# Designing a minibinder for a bacterial macro domain protein

The target is a bacterial macro domain-containing protein: MIELKQGDLLHSAAKALVNTVNCVGVMGRGIALQFRKAFPESFAAYKTLCERGGVKPGRMMVYDLGRLSNPRYVINFPTKRHWKDKSRMEDIEAGLTALVEEVRARNLRSIAIPPLGCGLGGLDWRDVRPRIEAAFRDLPALRVLLFEPVGVPPLSSGSSAILKRTLVVQTKENGR

The starting design is a 78-residue minibinder: MSETIEKVRELYRKLVNGEITSLDLFNDIQEVISDNAPDVFESEEFEEQLKKMWDGFPEDPEKAAKEFLEFLEKVLSQ

The two are predicted to dock like this:
Amino acid sequence: MIELKQGDLLHSAAKALVNTVNCVGVMGRGIALQFRKAFPESFAAYKTLCERGGVKPGRMMVYDLGRLSNPRYVINFPTKRHWKDKSRMEDIEAGLTALVEEVRARNLRSIAIPPLGCGLGGLDWRDVRPRIEAAFRDLPALRVLLFEPVGVPPLSSGSSAILKRTLVVQTKENGR
Amino acid sequence: MSETIEKVRELYRKLVNGEITSLDLFNDIQEVISDNAPDVFESEEFEEQLKKMWDGFPEDPEKAAKEFLEFLEKVLSQ
């Protein structure tokens, strides 16, 4: 069962949290920085593995937090080969295959997934979302919390209409 | 601000003393700036300087780190 979510993936109640990483040992921006702060042992293991060339596209690095409460697992999903690079859809597809294998191997009942490769990675959510949905179609017992990209307007309350009605001095707010 | 600059200088001292690696420095600087100067962290200039530091580290890590720290000192003192 796939549930679309907004907000903070790190506060979800899922058994496994998926992090987006590069292959060179940097969790410096975006959700990866938040994972480094929340799970420093997972970061330390990831960094060590990167130093040995062991983090590659199409393979998951699963870190077991060793607890009974959720989350138990951090699944580090390589979405970039280098932190300077854009994401490649072929790497997302290979990674999704490997992610499903890890889910099956551990009999996971819930997983929280970020918008893989869509932030700093530059992939279009409209292209990535169907691939995630297709990857999990054959796992109906798995609860998938699929988090949407930041900046998607909420569908409730008409917040967009309020913003349009605000009289704003024309400021050049470029990409903020 | 002056506290932020001192945190960054301490990371540089740790690198020089062998207490952290260049990869540790790269990760730790981003955490410090993200936490203490988010406007600088989000700027295009910061990202450009970060790329420059990373690219320069194989050839001359001390120069690359020094130039990045000089950039940070300039923007954090404004």
């Amino acid at each position: 069962m796939i549930e679309l979510k907004q907000g903070d993936l790190l506060h979800s109640a899922a058994k496994a949290l998926v992090n987006t990483v590069n292959c060179v040992g940097v969790m410096g921006r975006g959700i990866a920085l938040q994972f480094r702060k929340a799970f420093p042992e997972s970061f330390a293991a990831y960094k060590t593995l990167c130093e040995r060339g062991g983090v590659k596209p199409g393979r998951m690095m699963v870190y077991d937090l060793g607890r009974l409460s959720n989350p138990r697992y951090v699944i580090n999903f390589p979405t970039k080969r280098h932190w300077k690079d854009k994401s490649r859809m072929e790497d997302i597809e290979a990674g999704l295959t490997a992610l499903v294998e890890e889910v099956r191997a551990r009999n996971l009942r819930s997983i929280a997934i970020p918008p893989l490769g869509c932030g700093l990675g530059g992939l279009d959510w409209r292209d990535v979302r169907p691939r995630i949905e297709a990857a999990f179609r054959d796992l109906p017992a798995l609860r998938v919390l699929l988090f949407e990209p930041v900046g998607v307007p909420p569908l409730s309350s008409g917040s967009s209409a309020i913003l349009k009605r605000t009289l704003v001095v024309q400021t050049k707010e470029n990409g903020r | 601000m002056s506290e932020t600059i001192e945190k960054v200088r301490e990371l540089y001292r740790k690198l020089v003393n062998g207490e952290i690696t260049s990869l540790d420095l790269f990760n730790d600087i981003q955490e410090v700036i993200s936490d203490n100067a988010p406007d600088v962290f989000e700027s295009e200039e910061f990202e450009e300087q970060l790329k420059k530091m990373w690219d320069g580290f194989p050839e001359d890590p001390e120069k690359a780190a020094k130039e990045f720290l000089e950039f940070l000192e300039k923007v954090l003192s404004q």

The site combines two target loops, Val24 to Arg29 and His82 to Lys84, with a helical stretch bearing Arg36, Lys37 and Lys47. Binder helix 2 lies along the first loop and this basic stretch, helix 3 reaches Arg29, and helix 4 meets both loops.

All complexes here are computer models, and all binding outcomes are predictions rather than measurements. Each design is built from, and compared with, the baseline, meaning the best design so far. Mutations always refer to the binder.

## The contact faces of helices 2 and 4

The first design combines S34E and D35E in helix 2. Ser34 only grazes target Leu33, while Asp35 forms a salt bridge with target Lys37. Predicted affinity decreases, and no reliable binding arrangement emerges. Glutamate preserves the charge at position 35, so the added length at either position, or the extra charge at 34, may be responsible.

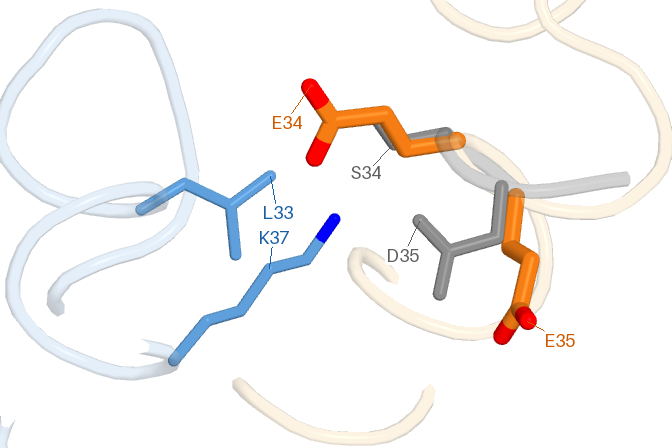
S34E and D35E overlaid on the baseline pose near target Leu33 and Lys37, with old side chains gray, new ones orange and target residues blue. The close-ups each come from a single predicted structure, whose polar contacts are dashed; some don't hold up in repeat predictions, and the text doesn't count them.

K51I and W54F alter helix 4. Lys51 rests against target Trp83 and Lys84. Trp54 touches those residues along with target Val24, Val26 and His82, and hydrogen-bonds to His82. The pair is predicted to be damaging, and the binder's placement becomes uncertain. Phenylalanine is smaller and lacks the indole NH, which could loosen the fit between the loops.

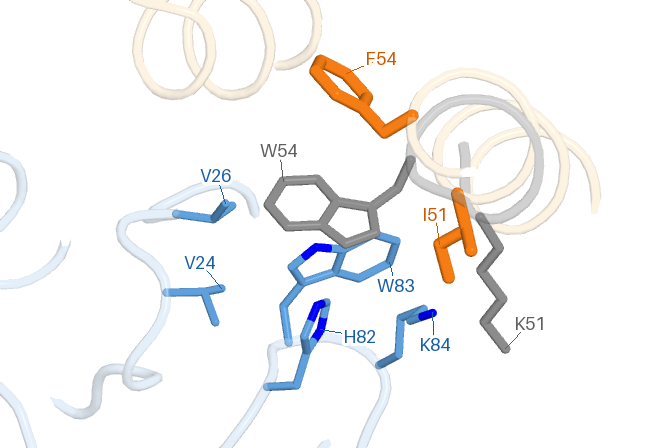
W54F and K51I overlaid on the baseline pose, with target Val24, Val26, His82, Trp83 and Lys84.

Next come Q30R and D35N, replacing the glutamine that lies against target Gly28 and the aspartate paired with target Lys37. Predicted affinity decreases, with no dependable model of the complex. Both mutations make the binder more positive, which probably suits this basic surface poorly.

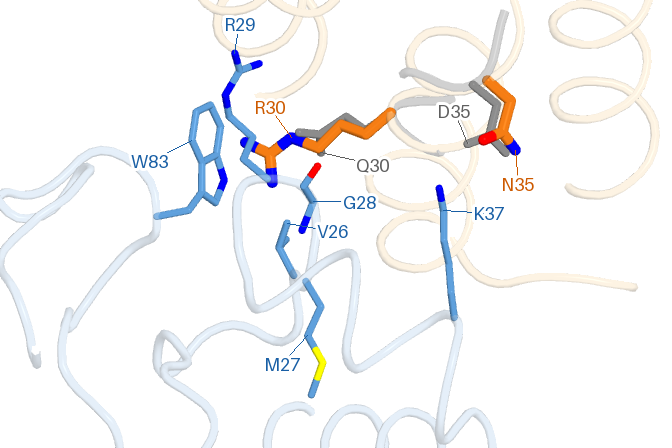
Q30R and D35N overlaid on the baseline pose, with target Gly28, Arg29 and Lys37.

Another design pairs N27L with Q30E, again changing the neighbor of target Gly28. Asn27 hydrogen-bonds to the backbone of target Gly25 and Met27 and touches target Val26, Arg36 and Phe43. The result is predicted to be damaging, and the binding mode is unresolved. Leucine cannot supply the amide's hydrogen bonds, a plausible cost, although Q30E may contribute.

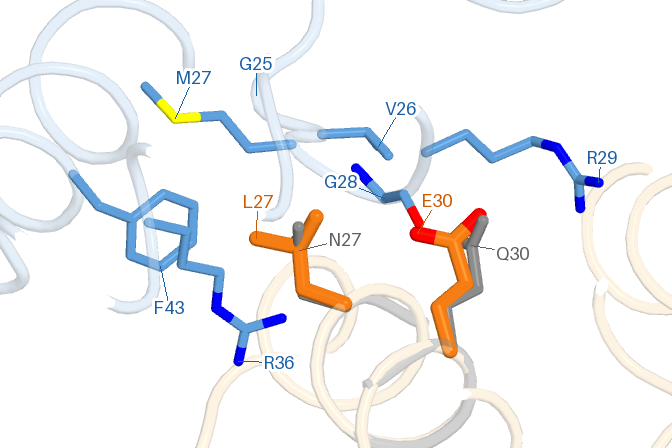
N27L and Q30E overlaid on the baseline pose, with target Gly25, Met27, Gly28 and Arg36.

L23K, Q30W and D55A span both helices. Leu23 contacts target Gly25 and Lys47, Gln30 contacts target Gly28, and Asp55 forms a salt bridge with target Lys84. Predicted affinity decreases, again without a trustworthy pose. Placing lysine beside lysine, adding a bulky ring and removing a salt bridge could each matter. The starting design remains the baseline.

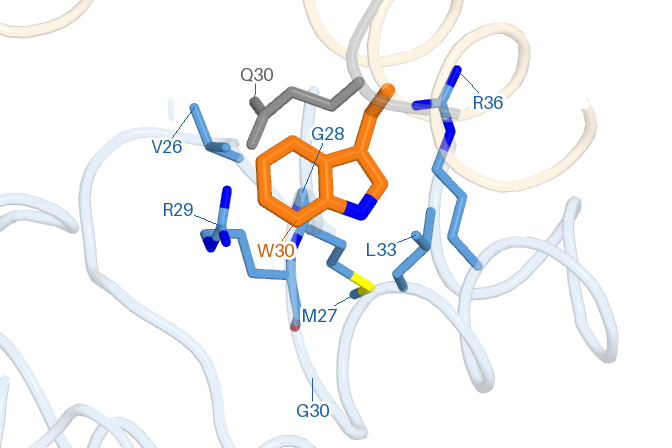
Q30W overlaid on the baseline pose, with target Met27, Gly28 and Arg29.

## The Arg29 loop and its surroundings

I33M, F41V and E47D fall in helices 2, 3 and 4, respectively. Ile33 has no persistent target contact, Phe41 lies against target Arg29 and hydrogen-bonds to it through the backbone, and Glu47 only brushes that arginine. Predicted affinity increases greatly, and all three mutations enter the baseline.

Asp47 now forms a salt bridge with target Arg29, Val41 still touches it, and binder Gln30 gains a hydrogen bond to it. Met33 stays off the interface, and binder Trp54 loses contact with target Val24. Better pairing with the arginine is a likely explanation, though no mutation is tested alone.

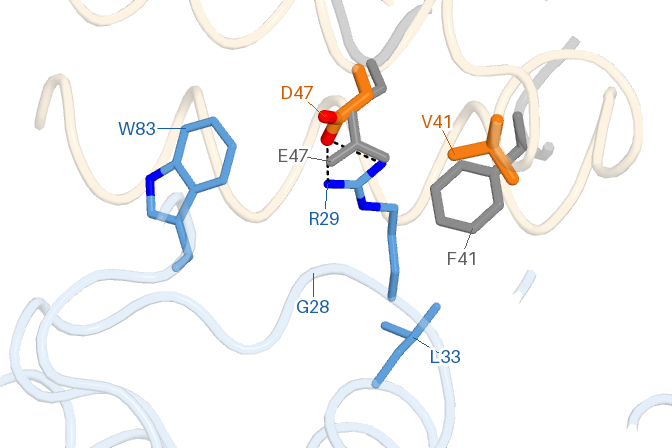
F41V and E47D with target Gly28, Arg29, Leu33 and Trp83.

The following design carries L23M and Q30W. In this baseline, Leu23 touches target Gly25, Lys47 and Glu51, and Gln30 touches target Gly28 and hydrogen-bonds to Arg29. The combination is predicted to be severely damaging. Met23 no longer reaches target Glu51, while Trp30 adds contact with target Trp83 but loses the hydrogen bond. The ring may be too bulky for its place against the loop.

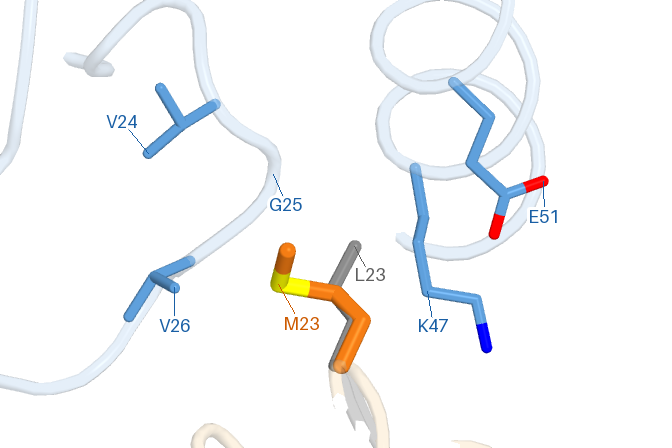
L23M with target Gly25, Lys47 and Glu51.

E42Q in helix 3 and E62V in helix 5 replace glutamates that make no lasting contact with the target. Predicted affinity increases sharply, making this the new baseline. Neither new side chain engages the target steadily. Binder Trp54 regains target Val24 and binder Gln30 eases away from target Arg29, but these shifts do not explain so large a gain.

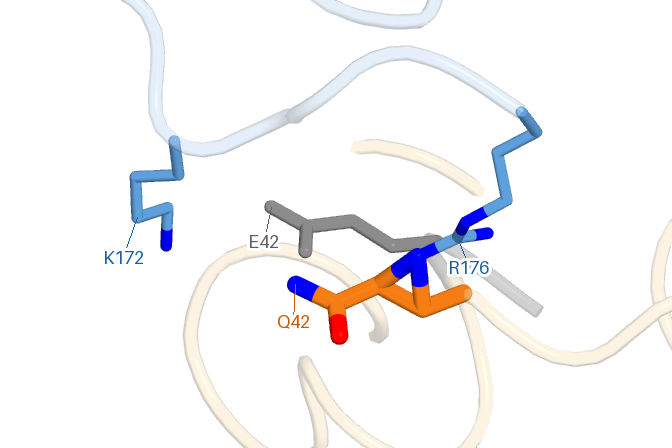
E42Q with target Lys172 and Arg176.

L23I and F46Y change the leucine beside target Gly25, Lys47 and Glu51 and a helix 4 phenylalanine that just reaches target Arg29. The pair is predicted to be tolerated, with essentially no change, and the baseline stays. Ile23 retains only a faint contact with target Gly25. Tyr46 settles against target Arg29 as binder Val41 loses it, so gains and losses may cancel.

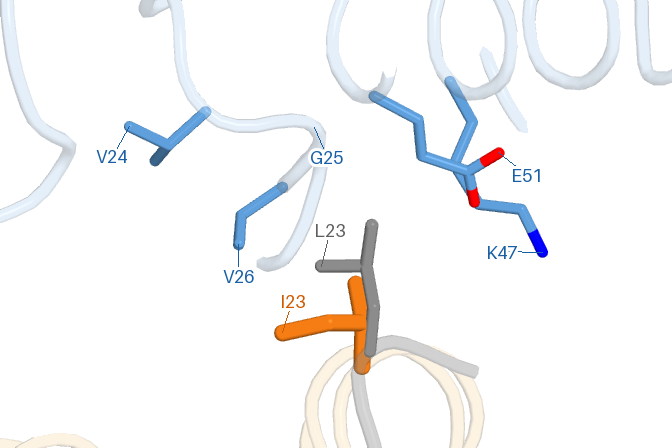
L23I with target Gly25, Lys47 and Glu51.

L23F is then combined with F26M and V41Y. Besides Leu23 at target Gly25 and Lys47, this replaces Phe26, which rests on target Val26 and Trp83, and Val41, which adjoins target Arg29. Predicted affinity decreases steeply, and the complex cannot be modeled with confidence. Larger rings at 23 and 41 may crowd the site, while methionine removes a flat aromatic face at 26.

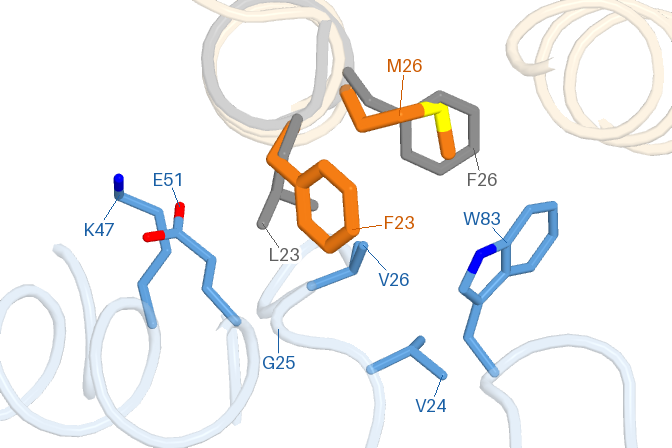
L23F and F26M with target Gly25, Val26, Lys47 and Trp83.

## The His82–Lys84 loop

Q30M and W54F change the residue against target Gly28 and the tryptophan bridging both target loops. The design is predicted to be damaging. Met30 adds contact with target Arg29, which binder Val41 loses. Phe54 keeps target Val24, His82 and Trp83 but gives up Val26 and the hydrogen bond to His82. Both designs containing W54F fare worse, suggesting that the indole matters, although neither isolates it.

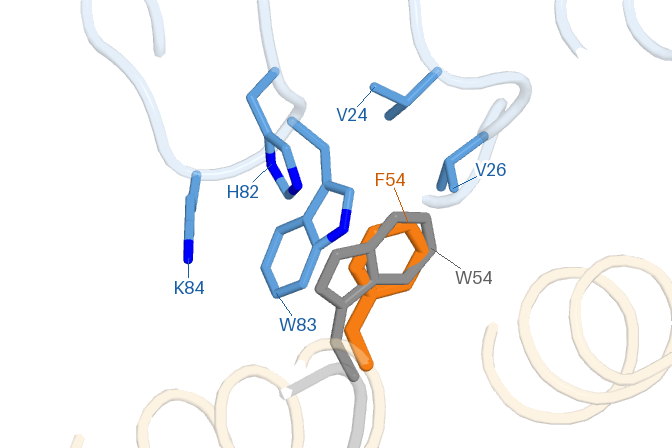
W54F with target Val24, Val26, His82, Trp83 and Lys84.

Q42E restores the original glutamate at a position without steady target contact, and K51E reverses the charge of the lysine beside target Trp83 and Lys84. Together they are predicted to be advantageous, and both join the baseline. Binder Glu51 gives up target Trp83 but forms a salt bridge with target Lys84, while Glu42 makes no steady contact. Turning like charges into opposite ones is the likeliest source of the gain.

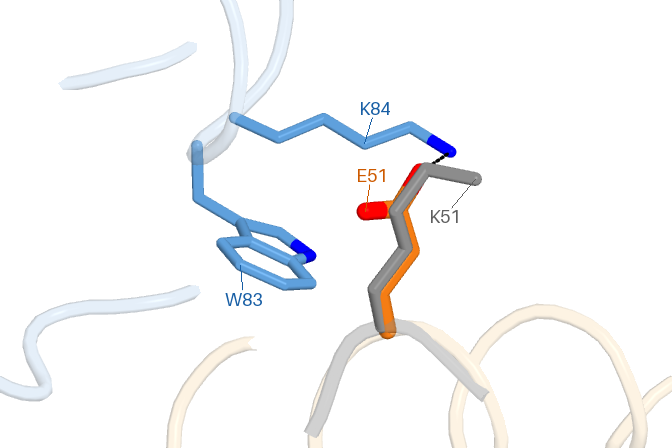
K51E with target Trp83 and Lys84.

## The aromatic patch and neighboring salt bridges

F26Y, D28E and S34A all lie in helix 2. Phe26 contacts target Val26 and Trp83, Asp28 pairs with target Arg36, and Ser34 skims target Gly28, Arg29 and Leu33. Predicted affinity decreases greatly, leaving no reliable pose. Conservative as these mutations look, a hydroxyl may sit poorly in the nonpolar patch, and a longer acid may miss its partner.

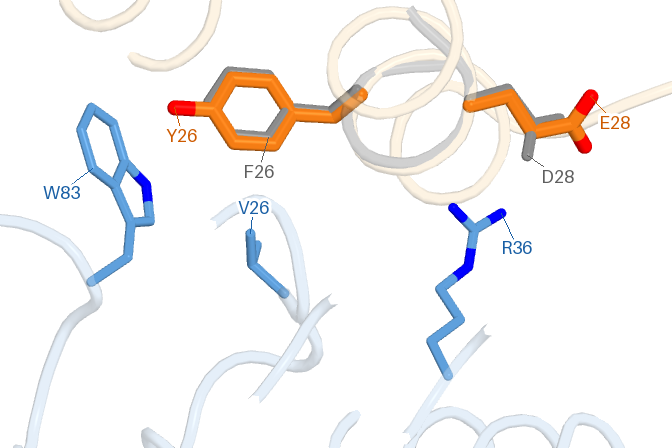
F26Y and D28E overlaid on the baseline pose, with target Val26, Arg36 and Trp83.

E31Y, E51N and D55E change three acids. Glu31 forms a salt bridge with target Arg36 and touches target Leu33 and Lys37, while binder Glu51 and Asp55 both pair with target Lys84. The set is predicted to be highly damaging.

Tyr31 merely leans on target Arg36 and Lys37, Asn51 offers target Lys84 a neutral hydrogen bond, and Glu55 keeps its salt bridge. Binder Ser34 gains a hydrogen bond to target Lys37, but binder Asp24 comes close to the like-charged target Glu51. Weaker charge pairing probably accounts for the loss.

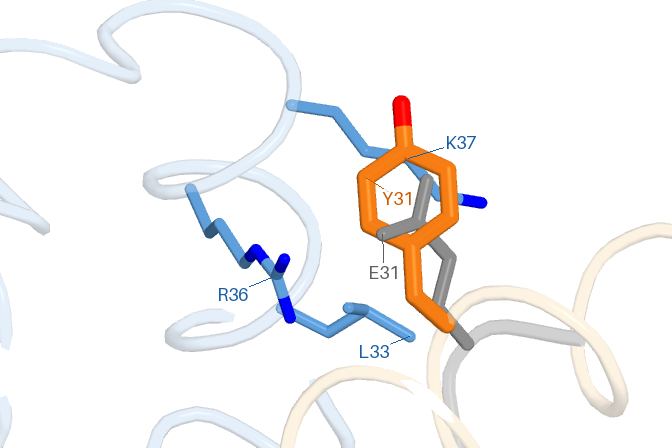
E31Y with target Leu33, Arg36 and Lys37.

L23V and F26L shrink the side chains facing target Gly25, Lys47 and Glu51 and target Val26 and Trp83, respectively. Predicted affinity decreases sharply. Val23 reaches only Gly25 on the target, and Leu26 keeps the old partners. Target Val26 gains binder Asn27 but loses binder Trp54. Since Ile23 shed similar contacts in a tolerated design, losing the ring at 26 may matter more, though Tyr46 could have compensated there.

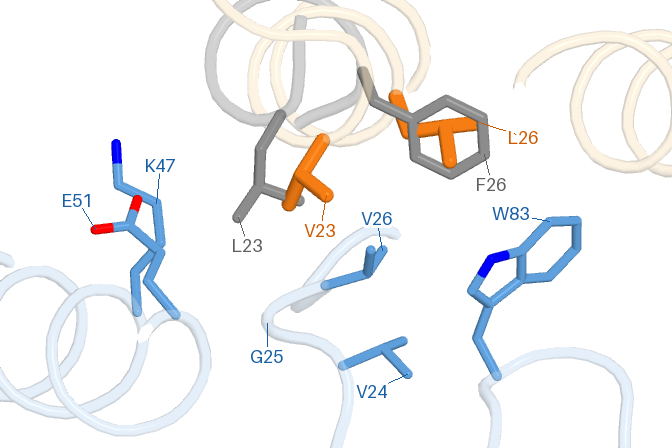
L23V and F26L with target Gly25, Val26, Lys47 and Trp83.

F26Y, E31Y and L50Y introduce tyrosines. Phe26 sits against target Val26 and Trp83, Glu31 pairs with target Arg36, and Leu50 lightly touches target Arg29 and Trp83. The design is predicted to be severely damaging, and its placement is uncertain. The lost salt bridge and crowding around target Trp83 are both plausible causes.

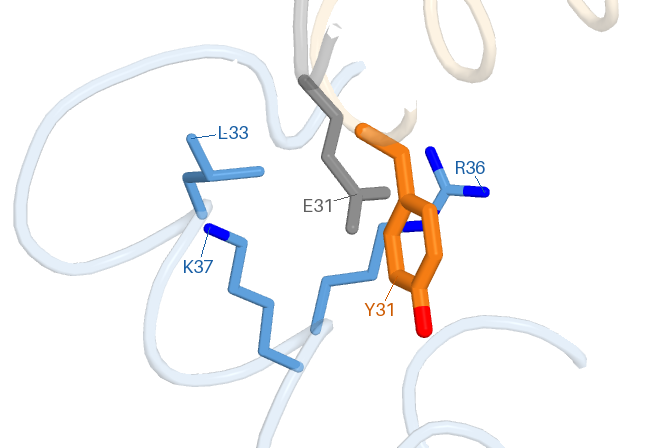
E31Y with target Leu33, Arg36 and Lys37.

## The interface as a whole

The best design is the baseline established by Q42E and K51E: MSETIEKVRELYRKLVNGEITSLDLFNDIQEVMSDNAPDVVESEEFDEQLEKMWDGFPEDPVKAAKEFLEFLEKVLSQ

It differs from the start by I33M, F41V, E47D, K51E and E62V. Its predicted affinity is far higher, and its interface is modeled with confidence.

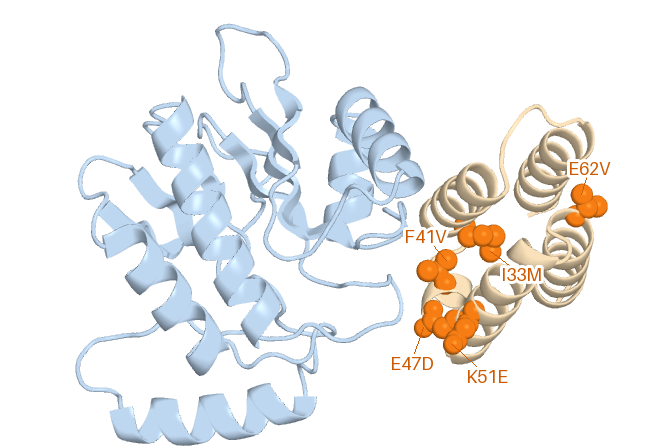
The final complex, with the target pale blue, the binder pale orange and side chains that differ from the start as orange spheres.

The predictions favor acids facing the target's basic residues: binder Asp24 for Lys47, Asp28 and Glu31 for Arg36, Asp35 for Lys37, Asp47 for Arg29, and Glu51 and Asp55 for Lys84. Between the target loops they favor binder Phe26 and Trp54, whose rings cover Val26 and Trp83, with the indole hydrogen-bonding to His82. Binder Asn27 supplies an amide for the target backbone, Gln30 lies against target Gly28, and Val41 and Phe46 flank target Arg29. Binder position 23 suits leucine, or possibly isoleucine.

Because every design changes several residues, these preferences are inferences. On that basis, the predictions argue against neutralizing the paired acids, lengthening Asp28 or Asp35, replacing Asn27 or Gln30, and altering the rings at binder positions 26 and 54.